Designing a minibinder against a bacterial cupin

The binder covers a surface made mostly of β-strands, with loops at its edges, on a bacterial cupin type-2 domain-containing protein. It is an 86-residue minibinder that meets this surface mainly through two helices. All structures and outcomes here are computed, and none comes from a measurement.

Target sequence: MPTESTDDYDHLYVTEERRTLAEAPGLRVRILGLSQSQNVPWHTHSEITDTFFCMEGPMEIHMLEPKEAVLLQPGGSYSVEPQRPHFVQGETGGACRFMVVQGVGTYDYLPLKP

Starting binder: MSRRRRRRELSAEEYKRRFREVSRRVFEEAEETLSLEQMERLFERLGEAILEQAGFSPEEEKAFREVRREAVEEARRYYERRRRRR

The predicted pose of the binder on its target:
């Protein structure tokens, strides 16, 4: 049964900006803007790879399994494989703006409990 | 049941049309903050994300890369004019 899964998950965290540039089976491209102290909480995706492109930043991507962190300047990109826990914020919790490209798979958002 | 073949959700033409639309919107959103090199890398990564997941045939993949090349070329021309205007 098809649902608009983005609506089911978008309420789980607050962003300054959230816009969908494309959404279709096998492709979703969104722009997220985070203001100070906003973040994408620790989560995983069951099947999709997230590819992040920093547009304004810098931005941080923190990951587990294994523990790793990357800092992206505007123009930088990084892909997080399926089922890998990750957390996203601006550098030191500051503002950032990025694009996320998601491909084939179930578009879910599975919060990680601390 | 015979072997399974990967099936994409959209036609190659639809993916090309969406890439053109998305790249234009991406350009509009980021051209004031990203350099030409950074924009080229972004378009490259956007296209690769699609190519890795769409299951294109070799012919379709070649055609898609041409669309990506067109987007990069258009961006390059814009950045060149903007730098001259300064």
């Amino acid at each position: 049964m098809p649902t608009e899964s983005t609506d089911d998950y978008d309420h789980l965290y607050v962003t300054e900006e959230r816009r969908t540039l494309a959404e279709a089976p096998g492709l979703r491209v969104r722009i997220l803007g985070l203001s100070q102290s906003q973040n994408v909480p620790w989560h995983t995706h069951s099947e999709i790879t997230d590819t992040f492109f920093c547009m304004e930043g810098p931005m941080e991507i923190h990951m587990l399994e294994p523990k790793e962190a990357v800092l992206l300047q505007p123009g930088g990109s990084y892909s997080v494989e399926p089922q890998r826990p990750h957390f996203v914020q601006g550098e030191t919790g500051g503002a950032c703006r990025f694009m996320v490209v998601q491909g084939v798979g179930t578009y879910d958002y599975l919060p990680l409990k601390p | 049941m015979s072997r399974r073949r990967r099936r994409r959700e959209l036609s190659a033409e639809e993916y090309k049309r969406r890439f053109r639309e998305v790249s234009r919107r991406v350009f509009e959103e980021a051209e004031e903050t990203l350099s030409l090199e950074q924009m080229e890398r972004l378009f490259e990564r956007l296209g690769e994300a699609i190519l890795e997941q769409a299951g294109f045939s070799p012919e379709e993949e070649k055609a898609f890369r041409e669309v990506r090349r067109e987007a990069v070329e258009e961006a390059r021309r814009y950045y060149e004019r903007r730098r001259r205007r300064r």

Each round mutates the working design, meaning the best binder so far, and is judged against it.

1. Is the Leu46→Glu variant a tighter or a looser binder than the working design? Far looser, by prediction. Leu46, in the binder's second helix, rests against Val101 on a target strand, whereas the glutamate variant cannot be placed on the target with any certainty. Burying a charge against a nonpolar surface is probably too costly. Leucine stays.

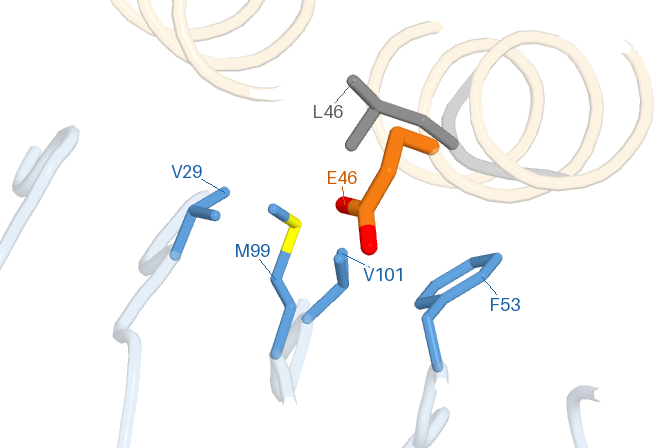
Leu46→Glu is overlaid on the earlier design's pose near target Val29, Phe53, Met99 and Val101, with the old side chain gray, the new one orange and target residues blue. Dashes in these pictures mark polar contacts in a single prediction; the text counts only contacts that most of the models share.

2. Does the Tyr15→Phe variant lose or gain affinity? Neither, as modelled. Tyr15, in the first helix, only grazes target Pro25 and Gly26, and phenylalanine brushes the same residues along with Leu27. The tyrosine hydroxyl seems to contribute little at this stage, and the mutation is not kept.

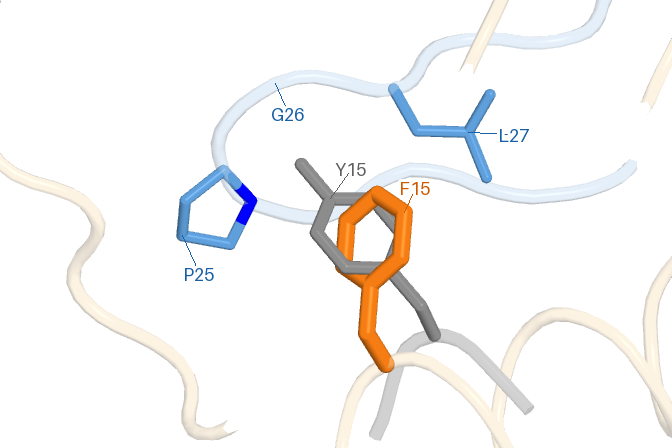
Tyr15→Phe is shown beside target Pro25, Gly26 and Leu27.

3. Would the binder bind better or worse after Leu42→Phe? It is expected to bind about as well. Leu42, in the second helix, lies against target Phe53. The new ring keeps that contact and reaches target Met99, while binder Arg45 loses its hydrogen bond to target Ser79. The gain and the loss may cancel, and the working design is unchanged.

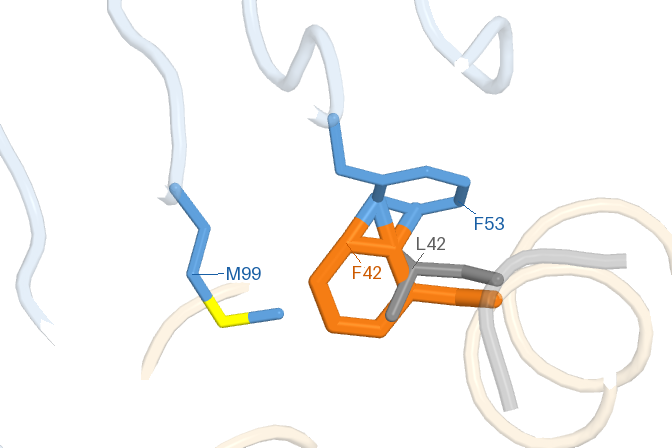
Leu42→Phe is shown with target Phe53 and Met99.

4. Does Leu46→Phe make a better binder, a worse one or an equivalent one? A far better one, in the prediction. Where leucine meets target Val101, phenylalanine spans Val29, Phe53 and Val101, so the broad ring plausibly covers these nonpolar strands more fully. Elsewhere, binder Tyr15 gains a hydrogen bond to the backbone of target Gly26, and binder Val22 settles against target Leu21, whose backbone loses its hydrogen bond from binder Arg25. Phe46 joins the working design.

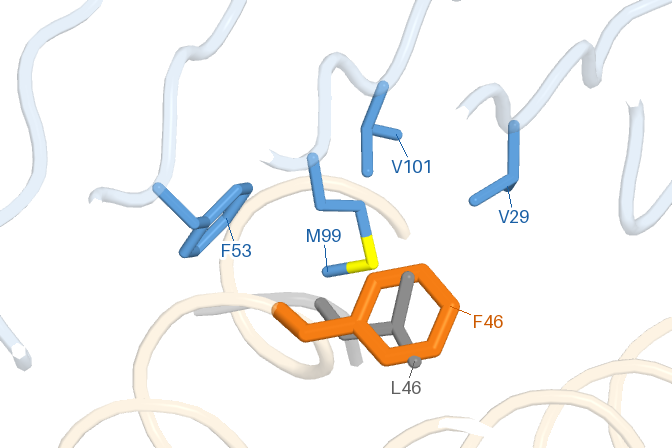
Leu46→Phe is shown among target Val29, Phe53, Met99 and Val101.

5. What happens to affinity when Glu29→Gly is introduced? Predicted affinity falls sharply. Glu29, in the first helix, forms salt bridges with target Arg19 and Arg97, although it also sits near the like charge of target Glu17. Glycine makes no lasting contact. The lost charge pairing could matter, but so could glycine's tendency to loosen a helix, and this round cannot separate the two. Glutamate stays.

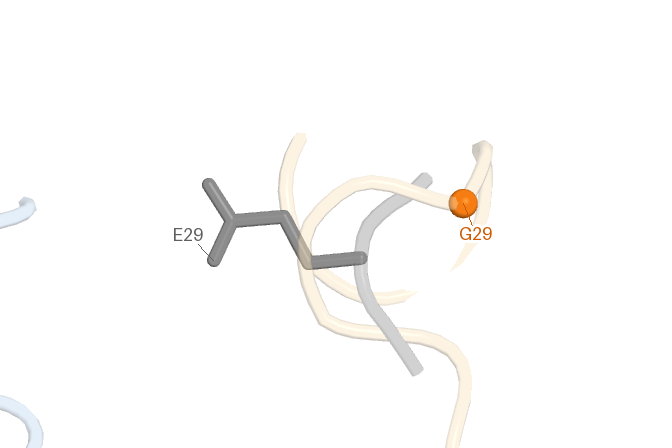
Glu29→Gly is shown with the old binder overlaid on the new pose and no target residue near enough to draw.

6. Is the Val22→Lys variant a tighter or a looser binder? Much looser, as computed. Val22, in the first helix, nestles against target Leu21 and Val29, and with lysine no reliable binding arrangement emerges. A long, charged side chain probably cannot be accommodated against these hydrophobic residues. The mutation is dropped.

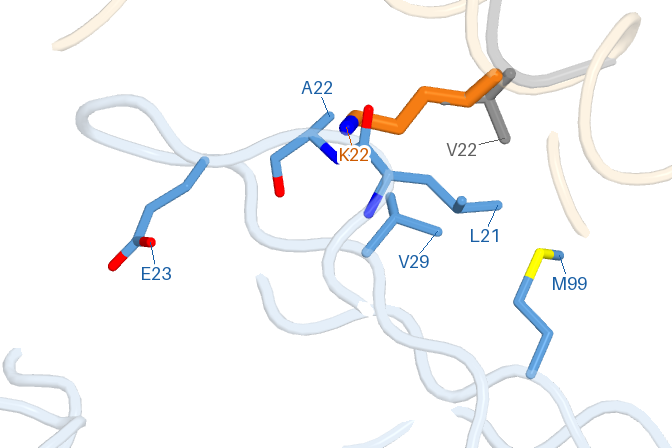
Val22→Lys is overlaid on the earlier design's pose near target Leu21, Ala22, Val29 and Met99.

7. Could you tell me whether the Gln53→Asn variant loses or gains affinity? It is predicted to lose affinity. Binder Gln53, in the second helix, hydrogen-bonds to the backbone of Val104 in a target loop. Asparagine touches target Gly103 but lacks that bond, probably because its side chain is one carbon shorter. Glutamine is retained.

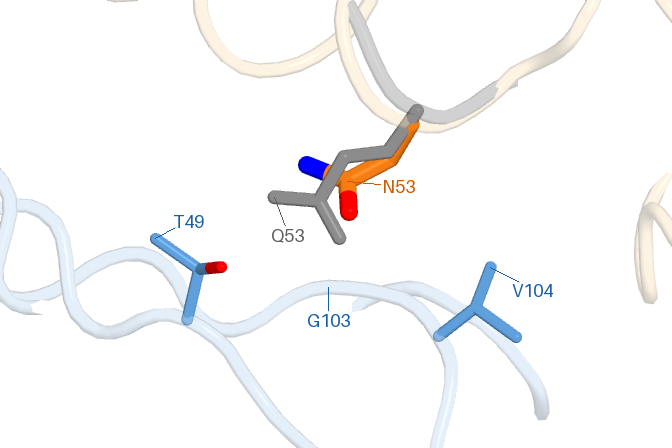
Gln53→Asn is shown with target Thr49, Gly103 and Val104.

8. Would the binder bind better or worse after Glu9→Phe/Leu10→Lys? Much worse, by prediction. In this binder loop, position 9 only skims target Pro25 with either residue, but Leu10 leans on target Ala24 and Pro25, and lysine gives that up. Contacts shift elsewhere too: binder Tyr15 loses its hold on target Gly26 and Leu27, and binder Val22 trades target Leu21 for Ala22. Losing the leucine is a plausible cause, though neither mutation is tested alone. Both are discarded.

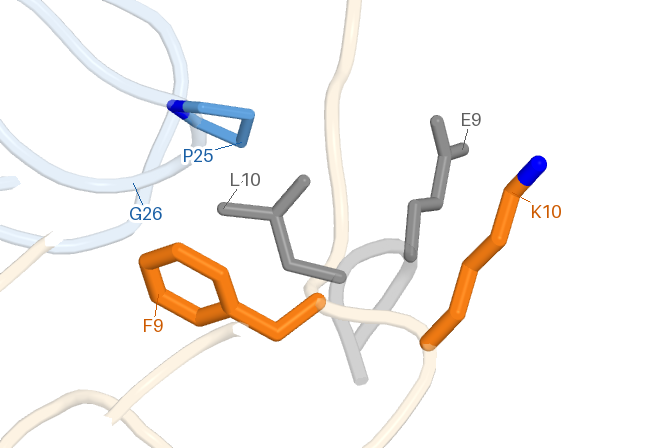
Glu9→Phe/Leu10→Lys is shown near target Pro25 and Gly26, with the old binder overlaid on the new pose.

9. Is the binder better, worse or equivalent with Ala49→Val? Better, as modelled. Ala49, in the second helix, scarcely reaches target Thr51 and Val101, while valine sits against Thr51. The added methyl groups seem to fill spare room over the strand, and the gain comes even though binder Tyr15 loses its hydrogen bond to target Gly26. Val49 is carried forward.

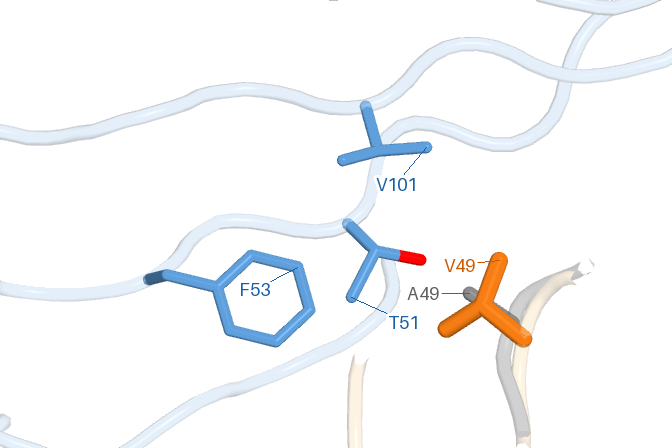
Ala49→Val is shown with target Thr51, Phe53 and Val101.

10. What does Leu10→Ile do to affinity? Computed affinity holds steady. Both side chains reach from the binder's loop to lie against target Ala24 and Pro25, which suggests that this spot accepts either branching pattern in a nonpolar residue of this size. The working design keeps leucine.

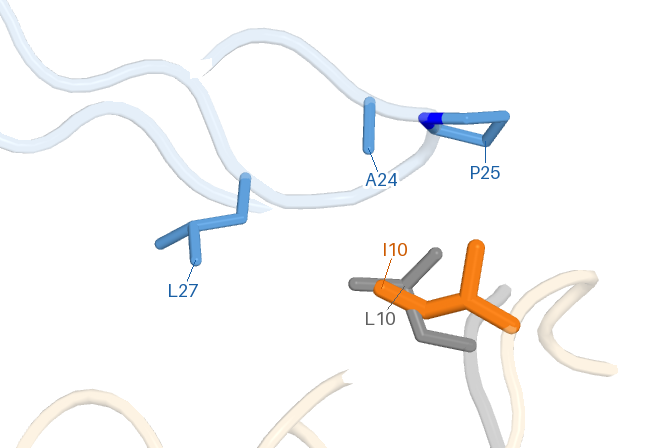
Leu10→Ile is shown beside target Ala24, Pro25 and Leu27.

11. Is the Ala30→Tyr/Leu42→Ile variant tighter or looser than the working design? Tighter, according to the prediction. In the first helix, Ala30 hardly meets target Met55, whereas tyrosine lies against Met55 and Arg97. In the second, position 42 keeps target Phe53 and exchanges Met99 for Met55 and Gly75. Binder Glu29 is no longer close to target Glu17, while binder Thr33 and Leu34 lose contact with target Glu56 and Pro74, respectively. Better coverage of the nonpolar Met55 may explain the gain, but the credit belongs to the pair, and both are kept.

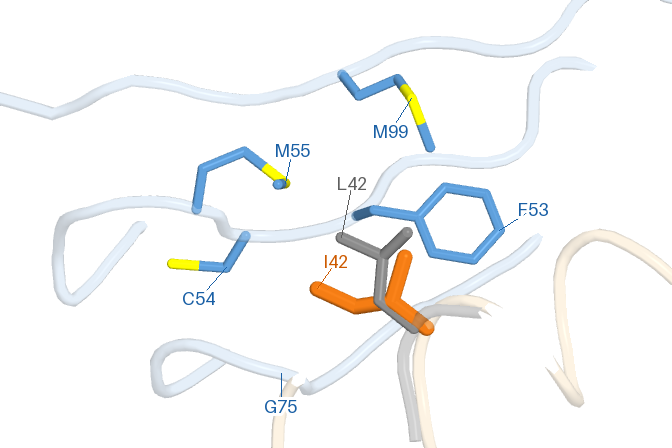
Leu42→Ile is shown with target Phe53, Cys54, Met55, Gly75 and Met99.

12. Does the binder lose or gain affinity with Glu9→Tyr? Neither change is predicted. Glutamate only brushes target Pro25, while tyrosine makes fuller contact with Pro25 and Val104. The added contact brings no evident benefit, perhaps because it comes from a loop at the rim of the interface. Glu9 remains.

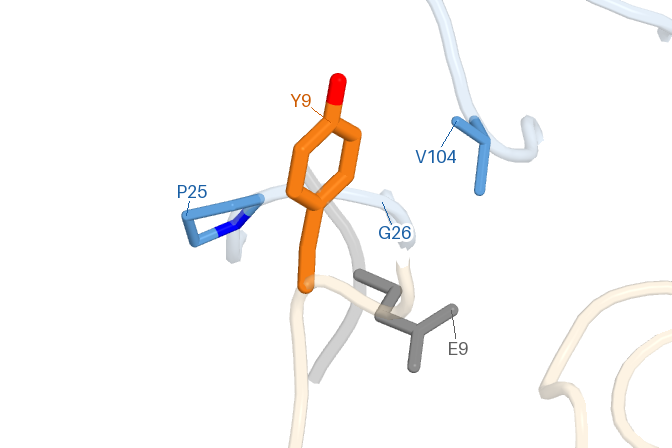
Glu9→Tyr is shown near target Pro25, Gly26 and Val104.

13. Would binding be better or worse after Gln38→Glu? It is expected to be similar. Gln38, in the second helix, rests on the target loop at Pro74 and Gly75 and hydrogen-bonds to the Pro74 backbone. Glutamate keeps the packing but cannot donate that bond, which therefore seems dispensable. The mutation is set aside.

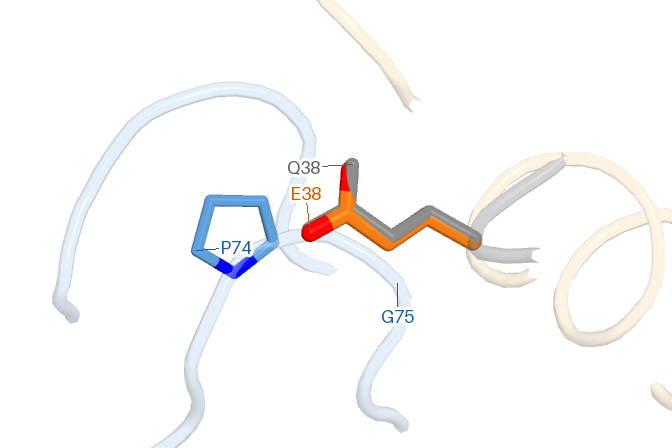
Gln38→Glu is shown with target Pro74 and Gly75.

14. Does Glu29→Thr give a better, worse or equivalent binder? An equivalent one, as computed. Glu29 now forms a salt bridge with target Arg19, which threonine only grazes. The bridge thus appears unnecessary in this design, and glycine's setback in round 5 may owe more to helix flexibility or to lacking a side chain altogether, although neighboring position 30 has changed since then. Glutamate stays.

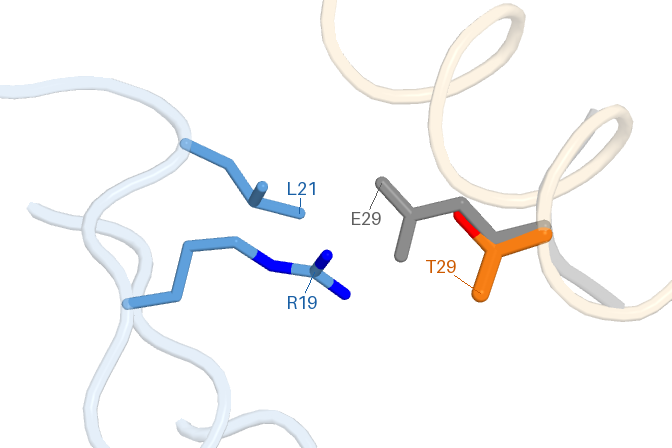
Glu29→Thr is shown beside target Arg19 and Leu21.

15. What happens to affinity when Val22→Ile is introduced? Modelled affinity stays level. Isoleucine preserves valine's contacts with target Leu21 and Val29 and adds Ala22, while binder Leu10 slips off target Pro25. Taken with the lysine result, this suggests that nonpolar character matters more here than a small difference in size. Valine is retained.

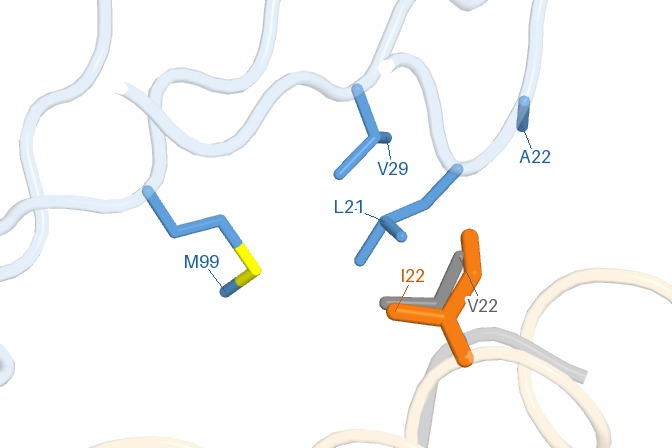
Val22→Ile is shown among target Leu21, Ala22, Val29 and Met99.

16. Is the Phe46→Leu/Gln53→Glu variant a tighter or a looser binder? Neither, as its predicted affinity is close to the working design's. Leucine keeps target Phe53 and Val101 but loses Val29. Glutamate still touches target Gly103 and hydrogen-bonds to the Val104 backbone. Given the large gain in round 4, the contacts do not explain this tie: glutamate may compensate, or the mutations adopted since may make the ring less necessary. Neither change is kept.

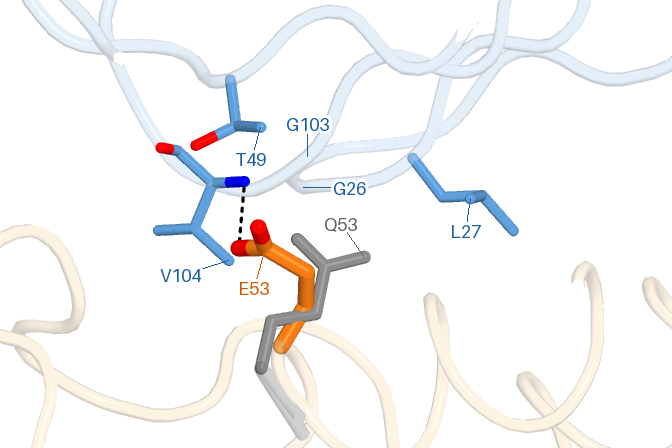
Gln53→Glu is shown with target Gly26, Leu27, Thr49, Gly103 and Val104.

17. Could you say whether Arg25→Ala loses or gains affinity? The prediction shows neither gain nor loss. Arg25, in the first helix, lies on target Leu21 but brings its positive charge near target Arg19. Alanine removes that repulsion along with most of the packing, and binder Glu29 again comes near the like charge of target Glu17. These effects may balance, and Arg25 stays.

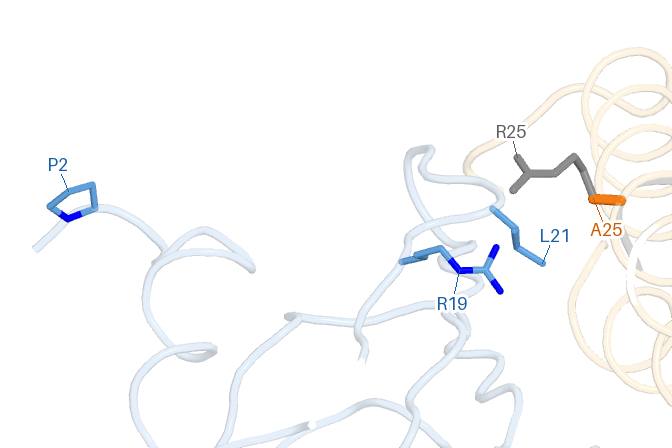
Arg25→Ala is shown with target Pro2, Arg19 and Leu21.

18. Would the binder bind better or worse after Arg41→Asp/Arg45→Ile? Far worse, by prediction. In the second helix, Arg41 only skirts target Pro74 and Gly75, while Arg45 lies across target Phe53 and hydrogen-bonds to Ser79. The variant finds no dependable position on the target. The lost Arg45 contacts, the shift in charge or a less stable helix could each contribute, and neither mutation can be blamed alone. Both arginines remain.

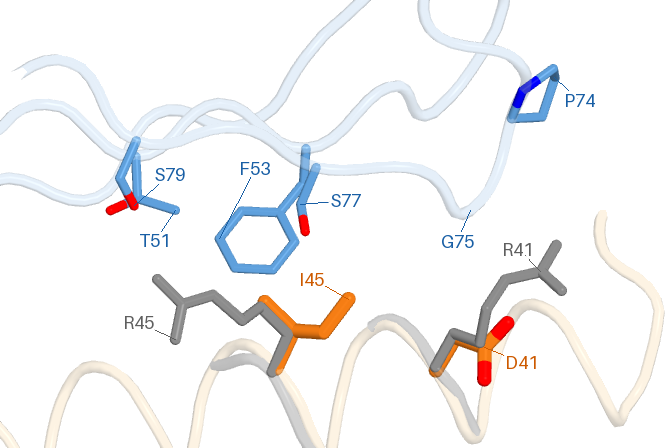
Arg41→Asp/Arg45→Ile is overlaid on the earlier design's pose near target Phe53, Pro74, Gly75, Ser77 and Ser79.

The best design overall is the one from round 11. It carries Ala30→Tyr/Leu42→Ile/Leu46→Phe/Ala49→Val and is predicted to bind far better than the starting binder, with a confidently modelled interface.

Final binder: MSRRRRRRELSAEEYKRRFREVSRRVFEEYEETLSLEQMERIFERFGEVILEQAGFSPEEEKAFREVRREAVEEARRYYERRRRRR

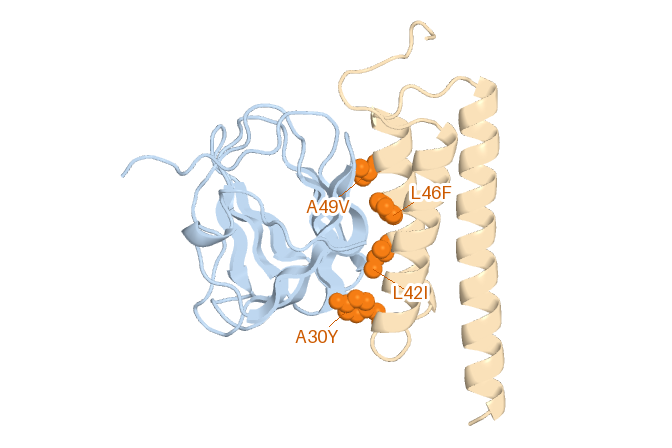
The whole final complex is shown with the target pale blue, the binder pale orange and the side chains that differ from the start as orange spheres.

What does this target want from a binder? The predictions favor broad, largely nonpolar coverage of its strands. Binder Phe46 spans target Val29, Phe53 and Val101, although leucine serves in the later design when paired with Glu53. Valine suits binder position 49 over target Thr51, and binder Tyr30 and Ile42 together cover target Met55. Binder position 22 takes valine or isoleucine, and position 10 takes leucine or isoleucine.

Around that core, the predictions favor a side chain at binder position 53 long enough to hydrogen-bond to the target's Val104 backbone, and they favor keeping binder Arg41 and Arg45. Binder positions 9, 15, 25, 29 and 38 each tolerate a substitution without benefiting from it. The changes to avoid are charges in the nonpolar contacts at binder positions 22 and 46, and probably 10, along with glycine at 29, asparagine at 53, and aspartate at 41 combined with isoleucine at 45.